# Fitting a nanobody to a thioredoxin-like fold

The surface this nanobody covers is mostly loops, with a short piece of helix and several aromatic side chains. It belongs to a thioredoxin-like fold domain-containing protein from a Clostridiales bacterium.

Target sequence: MSNITLYHFEGCPACGHAKEWIKELYQEKPELKDAKVELVDVHKTPNFKAPAPFYYVPTFFVDGKKVLEGAVTKEKVEEILRQGLNA

Starting nanobody: EVQLVESGGGVVQPGRSLRLSCAASGFTISDSYMHWVRQAPGKGLEWIGNIDDKGNTYYNPSLKSLVTISRDDSTNTLYLQMNSLRAEDTAIYYCARFDISEKGIGRIYWGKGTLVTVSS

Predicted starting complex, target first:
Amino acid sequence: MSNITLYHFEGCPACGHAKEWIKELYQEKPELKDAKVELVDVHKTPNFKAPAPFYYVPTFFVDGKKVLEGAVTKEKVEEILRQGLNA
Amino acid sequence: EVQLVESGGGVVQPGRSLRLSCAASGFTISDSYMHWVRQAPGKGLEWIGNIDDKGNTYYNPSLKSLVTISRDDSTNTLYLQMNSLRAEDTAIYYCARFDISEKGIGRIYWGKGTLVTVSS
């Protein structure tokens, strides 16, 4: 089971979309619930650590590798969740 | 154009103190959340703390007693004061500005970094 981390902050519209799509995908495709996503709010998490630099949020890392940064779609979120299941 | 330029890094002996500066241009520093972040050799980024648009500071609990973040609005400059430096504080230190683009994507402007090496 891979470690999926989503970097975001409150008030970021694209970050909000990413979070909502995760919820929708879990409901529509229950097998995806095994791909847990750790949410890290970059403004509110005093101890946040990131494996590599990133320049936009939302940003997803899977097992320490950046897999999506900035532009996000529901289809890309599903791909990331499935990547987390297959590791 | 937004620019962040860190300075004040160098080689220092353990136990000493060091103040880093981050000169900002292209925006007003007091209108933003400003952060200090560091990256030790071979490690990921470690958040040090931030100062919000009202001047309130927040710190990584493991570093809270060793660091102070401040800014000078008249010179548009962010500061990081570090005390009692140890070898594990060796890192590239970055300042950062967080913003939201017109497309609704959060954007992070990183400085170029300044290297601090703590060595006897």
């Amino acid at each position: 089971m891979s470690n999926i981390t989503l970097y975001h902050f409150e008030g970021c519209p694209a970050c909000g979309h990413a979070k909502e799509w995760i919820k929708e995908l879990y409901q529509e495709k229950p097998e995806l619930k095994d791909a847990k996503v750790e949410l890290v709010d970059v403004h509110k998490t005093p101890n946040f650590k990131a494996p590599a630099p990133f320049y936009y949020v939302p940003t997803f890392f899977v097992d320490g590798k950046k897999v999506l940064e900035g532009a996000v779609t529901k289809e890309k979120v599903e791909e990331i969740l499935r990547q987390g299941l297959n590791a | 154009e937004v620019q962040l330029v860190e300075s004040g890094g160098g080689v220092v002996q353990p136990g000493r103190s060091l103040r880093l500066s981050c000169a900002a241009s292209g925006f007003t520093i007091s209108d933003s959340y400003m952060h200090w972040v560091r990256q030790a050799p071979g490690k990921g980024l470690e958040w040090i703390g931030n100062i919000d648009d009202k001047g309130n500071t927040y710190y990584n609990p493991s570093l809270k007693s060793l660091v102070t973040i401040s800014r000078d609005d008249s010179t548009n400059t962010l500061y990081l004061q570090m005390n009692s430096l140890r070898a594990e504080d060796t890192a590239i230190y970055y300042c950062a500005r967080f913003d939201i683009s017109e497309k609704g994507i959060g954007r992070i402007y990183w400085g170029k970094g300044t290297l601090v090496t703590v060595s006897s």

None of these binders has been made or assayed; structures and outcomes alike are computed. Numbering runs sequentially along each chain, not by an antibody scheme. Every substitution is made on the running best, initially the starting nanobody.

## 1. H35L and I105R

Problem: How is binding affected by H35L in CDR1 with I105R in CDR3?

Solution: Negatively, by prediction. Neither the start nor this candidate docks reliably, so contacts cannot explain the drop. The start stays.

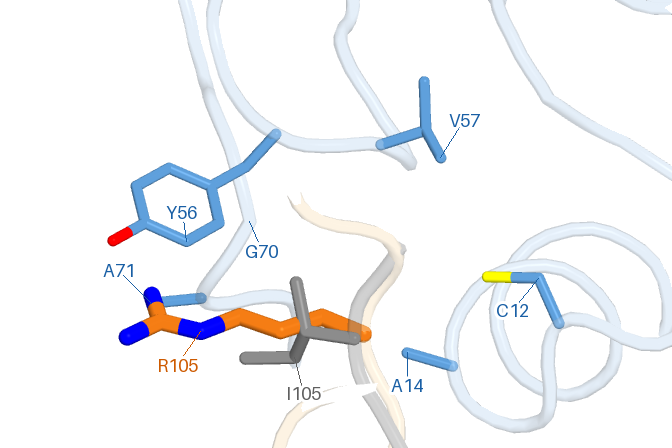
I105R, old side chain gray and new orange, with target residues including Tyr56, Gly70 and Ala71 in blue. Dashes in these pictures mark polar contacts in a single prediction; the text goes by what most predictions agree on, which may be fewer bonds.

## 2. G104S and R107P

Problem: Can I make G104S and R107P in CDR3 without losing binding?

Solution: No, predicted binding drops. Both substitutions restrict backbone freedom, but with no trustworthy pose the cause is unknown. Neither is kept.

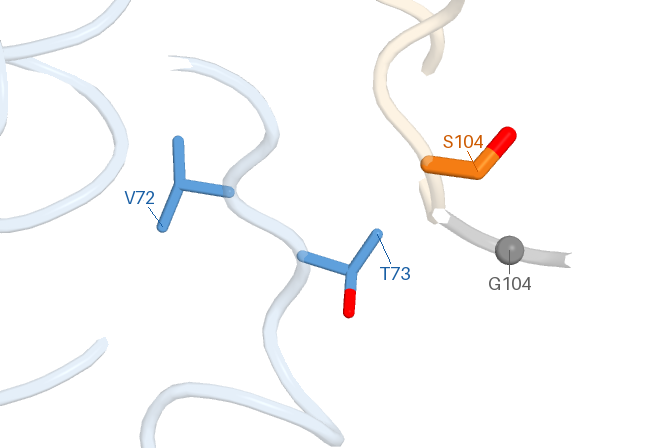
G104S near target Val72 and Thr73, with the old binder laid onto the new pose.

## 3. D99A

Problem: Does D99A in CDR3 lose or gain affinity?

Solution: It gains predicted affinity and becomes the running best. A credible pose appears, with binder Ala99 just grazing target Phe9. So faint a contact suggests that the benefit lies in removing a charge that is costly to bury, or in reshaping the loop.

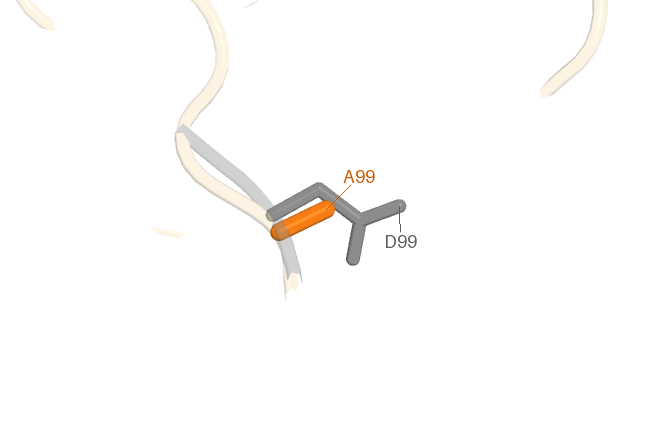
D99A, with no target residue close enough to draw.

## 4. F98W

Problem: Does the F98W candidate bind more tightly than the running best?

Solution: No, it is predicted to bind less tightly and is dropped. In CDR3, Phe98 nestles against target Phe9, Val42 and His43. Tryptophan leaves the pose uncertain, perhaps because its larger ring crowds that space.

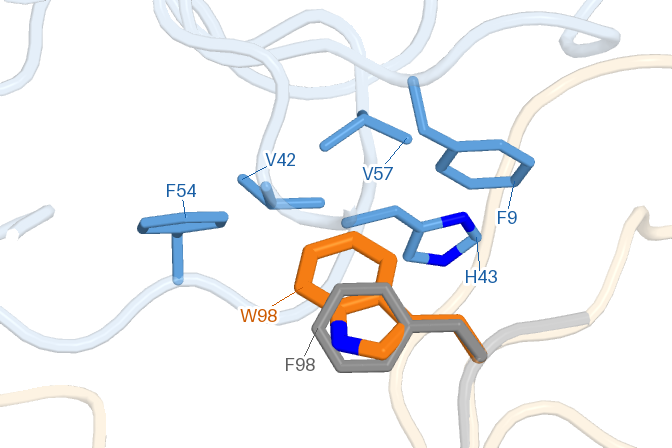
F98W among target Phe9, Val42, His43, Phe54 and Val57.

## 5. I105N and I108L

Problem: How would you rate I105N with I108L in CDR3?

Solution: Harmful to predicted binding, so neither stays. Binder Ile105 rests on target Tyr56, Gly70 and Ala71. Binder Ile108 lies against target Phe54 and Tyr55, sharing a backbone hydrogen bond with the latter. The candidate has no dependable pose; added polarity or altered branching could be responsible.

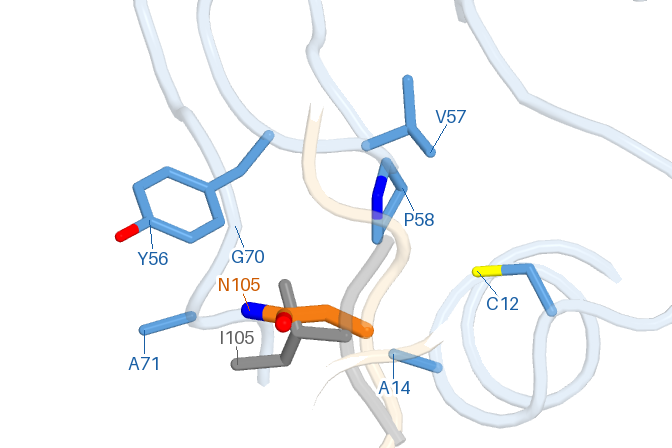
I105N with target residues including Tyr56, Gly70 and Ala71.

## 6. Y58K

Problem: Which direction does binding move with Y58K in CDR2?

Solution: Nowhere; the prediction stays about flat. Binder Tyr58 only brushes target Pro46, and lysine only brushes target His43 and Lys44, so little seems to be at stake in this pose. Tyrosine remains.

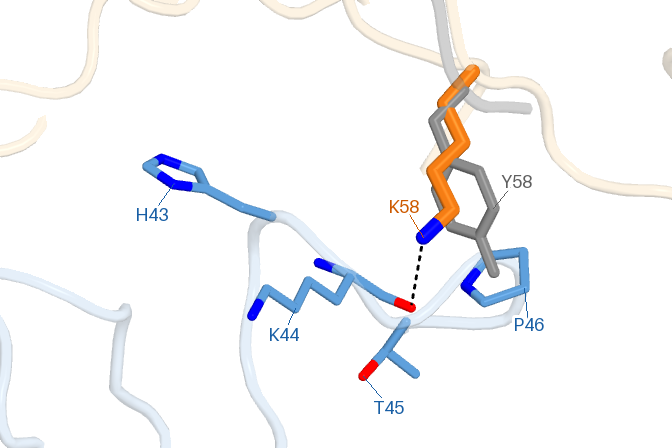
Y58K beside target His43, Lys44, Thr45 and Pro46.

## 7. R107N

Problem: How does R107N in CDR3 affect binding?

Solution: Negatively, in the model, so arginine stays. Binder Arg107 lies against target Tyr56, and a flat, charged guanidinium group suits an aromatic ring. Asparagine may be too short to replace it, and the docking becomes unreliable.

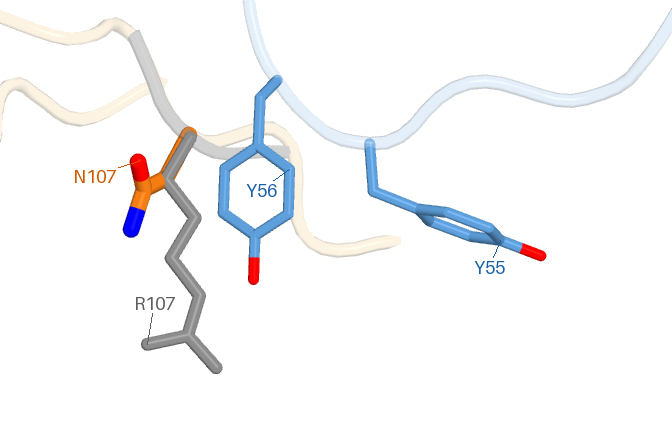
R107N near target Tyr55 and Tyr56.

## 8. N50S and R107K

Problem: Can I introduce N50S and R107K without worrying about binding?

Solution: No, binding is expected to drop, and both are discarded. Asn50 in CDR2 hydrogen-bonds to the backbone of target His43, while binder Arg107 meets target Tyr56. Serine is shorter and lysine lacks arginine's flat tip; either might explain why no clear pose survives.

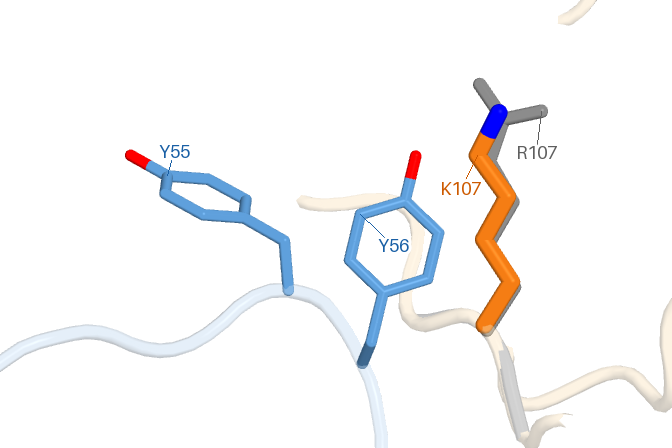
R107K near target Tyr55 and Tyr56.

## 9. Y33S

Problem: Could you tell me whether Y33S in CDR1 loses or gains affinity?

Solution: It loses predicted affinity and is set aside. Binder Tyr33 leans on target His43. Serine probably cannot reach that far, and the candidate cannot be placed with confidence.

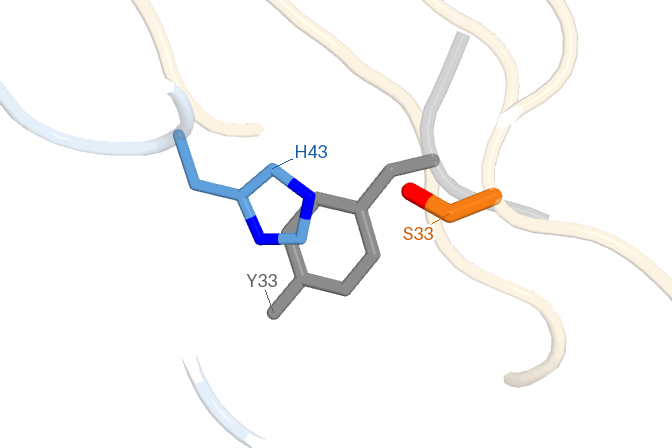
Y33S beside target His43.

## 10. Y33L and G106D

Problem: Do Y33L and G106D together tighten binding?

Solution: No, modelled binding is far weaker, and neither is kept. Binder Tyr33 contacts target His43, and Gly106 in CDR3 makes a backbone hydrogen bond with target Val57. The candidate lacks a convincing pose. Aspartate may not fit where the backbones meet, though the leucine could share the blame.

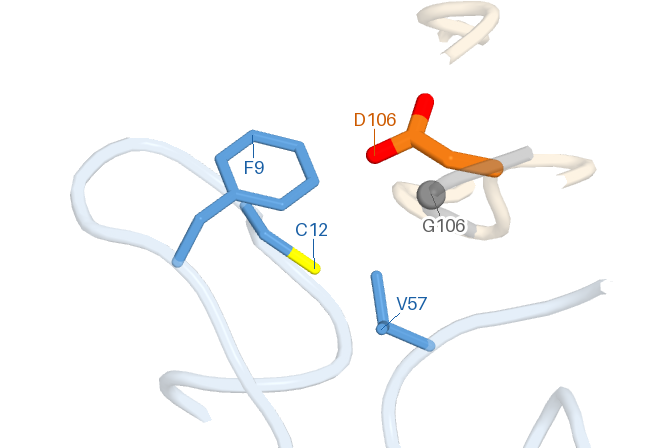
G106D near target Phe9, Cys12 and Val57.

## 11. Y59I

Problem: How does Y59I in CDR2 rate as a substitution?

Solution: Beneficial, by prediction, and it joins D99A in the running best. Neither side chain holds a lasting target contact, but binder His35 gains a hydrogen bond to target His43. The effect is presumably indirect, through a shift in neighbouring residues.

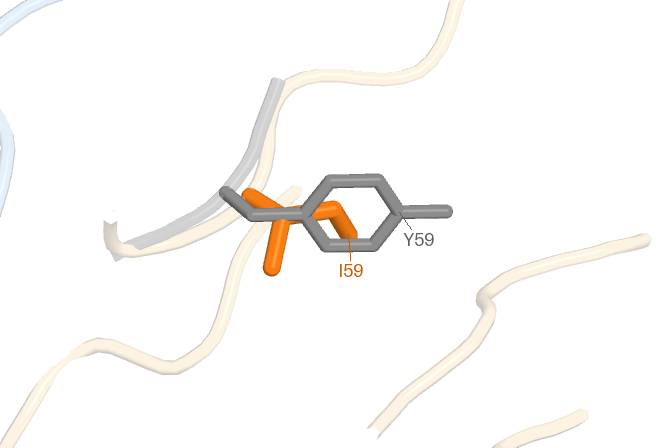
Y59I, with no target residue near enough to show.

## 12. Y58R and I105T

Problem: Which way does binding move with Y58R and I105T?

Solution: Neither way; computed binding is about level, so the running best stands. Binder Arg58 skims target His43, as the tyrosine does. Binder Thr105 keeps target Gly70 and Ala71 while trading Tyr56 for Ala14. Threonine branches like isoleucine, which may make it tolerable.

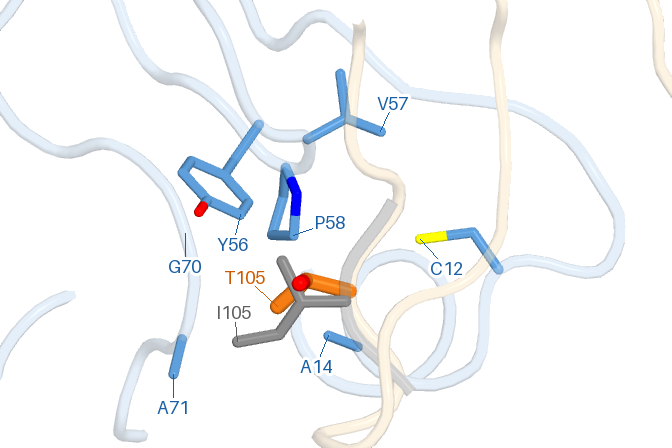
I105T with target residues including Ala14, Tyr56, Gly70 and Ala71.

## 13. I108M

Problem: How is binding affected by I108M?

Solution: Very negatively, the prediction says, and it is rejected. Binder Ile108 sits against target Phe54 and Tyr55, whereas methionine yields no reliable pose. A long, flexible side chain may fit poorly there and unsettle the backbone bond to Tyr55.

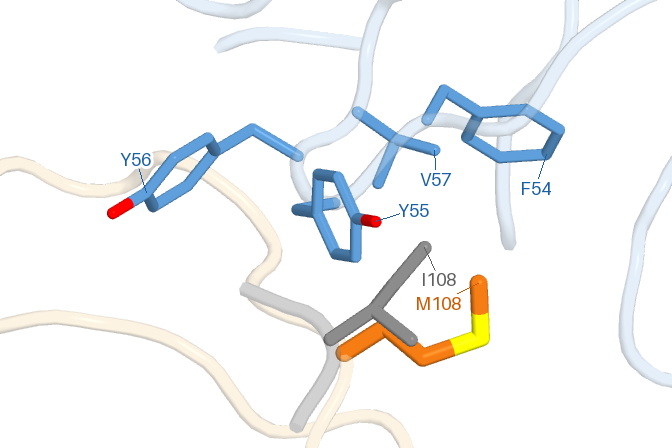
I108M beside target Phe54, Tyr55, Tyr56 and Val57.

## 14. Y33R and I108V

Problem: Can I make Y33R and I108V without sacrificing binding?

Solution: Yes, predicted binding improves greatly, and both enter the running best. Binder Arg33 still meets target His43, and binder Val108 preserves isoleucine's packing and backbone bond. Elsewhere, binder Phe98 gains target Phe54, and binder Tyr58 replaces Pro61 against target Pro46. The interface seems to settle differently, but neither substitution can be credited alone.

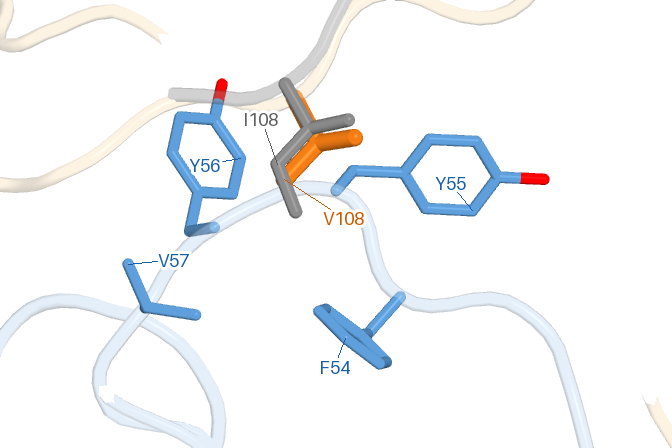
I108V beside target Phe54, Tyr55, Tyr56 and Val57.

## 15. R33K and N50S

Problem: Does the candidate with R33K and N50S lose or gain affinity?

Solution: It loses a great deal of predicted affinity and is dropped. Binder Lys33 keeps contact with target His43 and adds a hydrogen bond to its backbone, but binder Ser50 loses asparagine's bond and hardly reaches it. Framework contacts from Glu46 to target Lys49 and from Trp47 to target Phe54 also disappear. N50S is a plausible culprit, though it is not isolated.

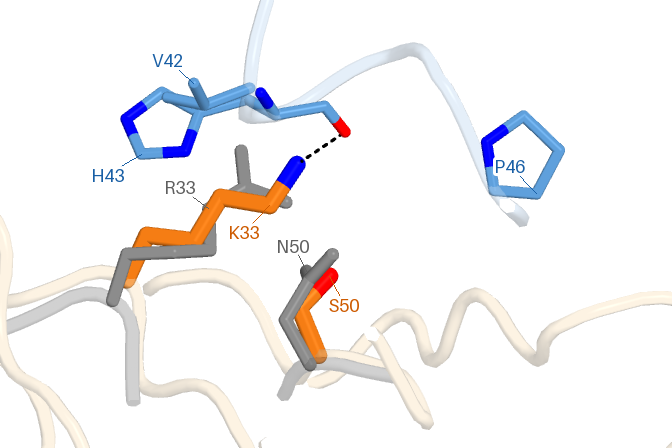
R33K and N50S near target Val42, His43 and Pro46.

## 16. Y58R

Problem: Does Y58R alone give tighter binding than the running best?

Solution: No, computed binding weakens, so tyrosine stays. Binder Tyr58 now rests on target Pro46, while arginine lies against the like-charged target Lys44. The earlier tolerance at this position may reflect how little contact the ring makes in those designs.

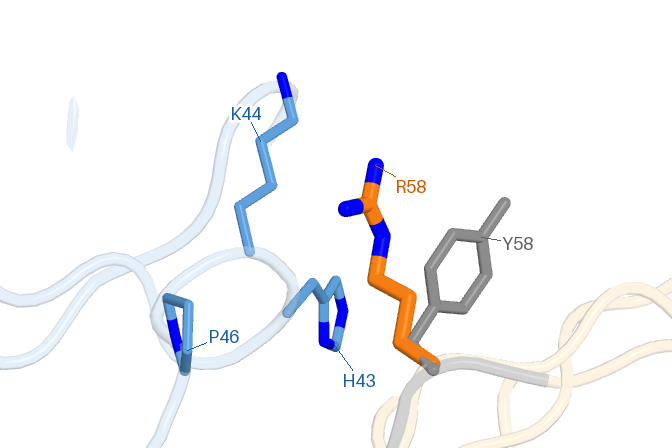
Y58R beside target His43, Lys44 and Pro46.

## 17. G104S and R107K

Problem: How would you rate G104S with R107K?

Solution: Very harmful to predicted binding; neither is retained. Binder Ser104 keeps glycine's backbone bond to target Ala14 and adds contact with Pro13. Binder Lys107 still meets target Tyr56, but binder Phe98 loses target Phe54. These modest changes do not fully explain so large a drop.

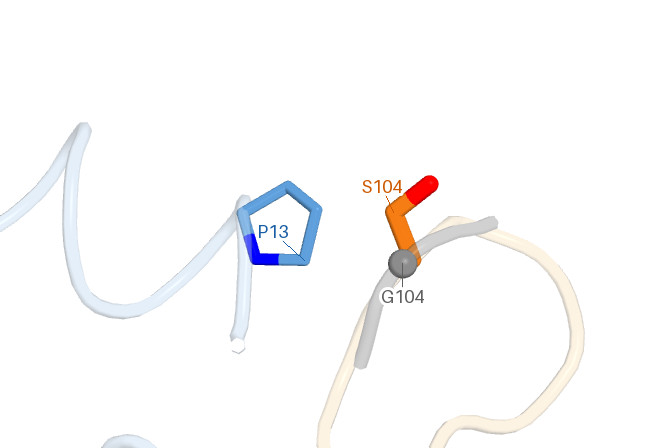
G104S beside target Pro13.

## What this target wants

The overall best is candidate 14, carrying Y33R, Y59I, D99A and I108V. It is predicted to bind far better than the start, with moderate confidence in its interface.

Final sequence: EVQLVESGGGVVQPGRSLRLSCAASGFTISDSRMHWVRQAPGKGLEWIGNIDDKGNTYINPSLKSLVTISRDDSTNTLYLQMNSLRAEDTAIYYCARFAISEKGIGRVYWGKGTLVTVSS

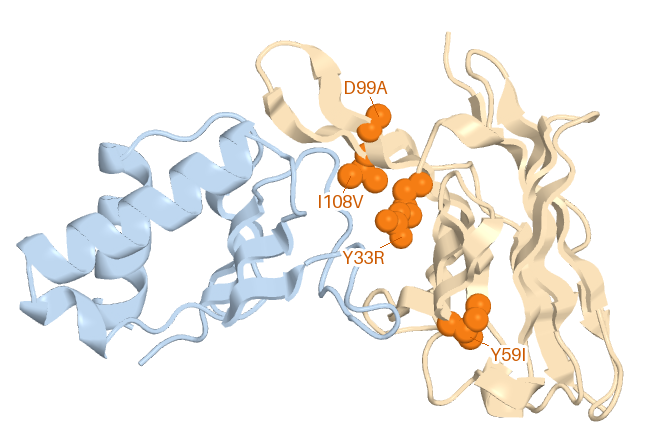
The final complex, target pale blue and binder pale orange, with side chains that differ from the start as orange spheres.

The predictions favor a CDR3 whose backbone bonds to target Ala14, Val57 and Tyr55 through binder positions 104, 106 and 108. They favor compact, beta-branched valine or isoleucine at 108, phenylalanine at 98, arginine at 107 and alanine over aspartate at 99. Glycines at 104 and 106, and isoleucine or perhaps threonine at 105, look safest, though that evidence comes from paired substitutions.

Around target His43, the preferred binder offers a long side chain at 33, histidine at 35 and hydrogen-bonding Asn50. Binder Tyr58 covers target Pro46, and binder Ile59 seems to help indirectly. Framework Leu45, Trp47 and Trp110, never varied, add hydrogen bonds to the target backbone.

The predictions disfavor enlarging binder Phe98, putting short side chains at 33 or 107, placing methionine at 108, or removing the ring at 58 once it is well seated.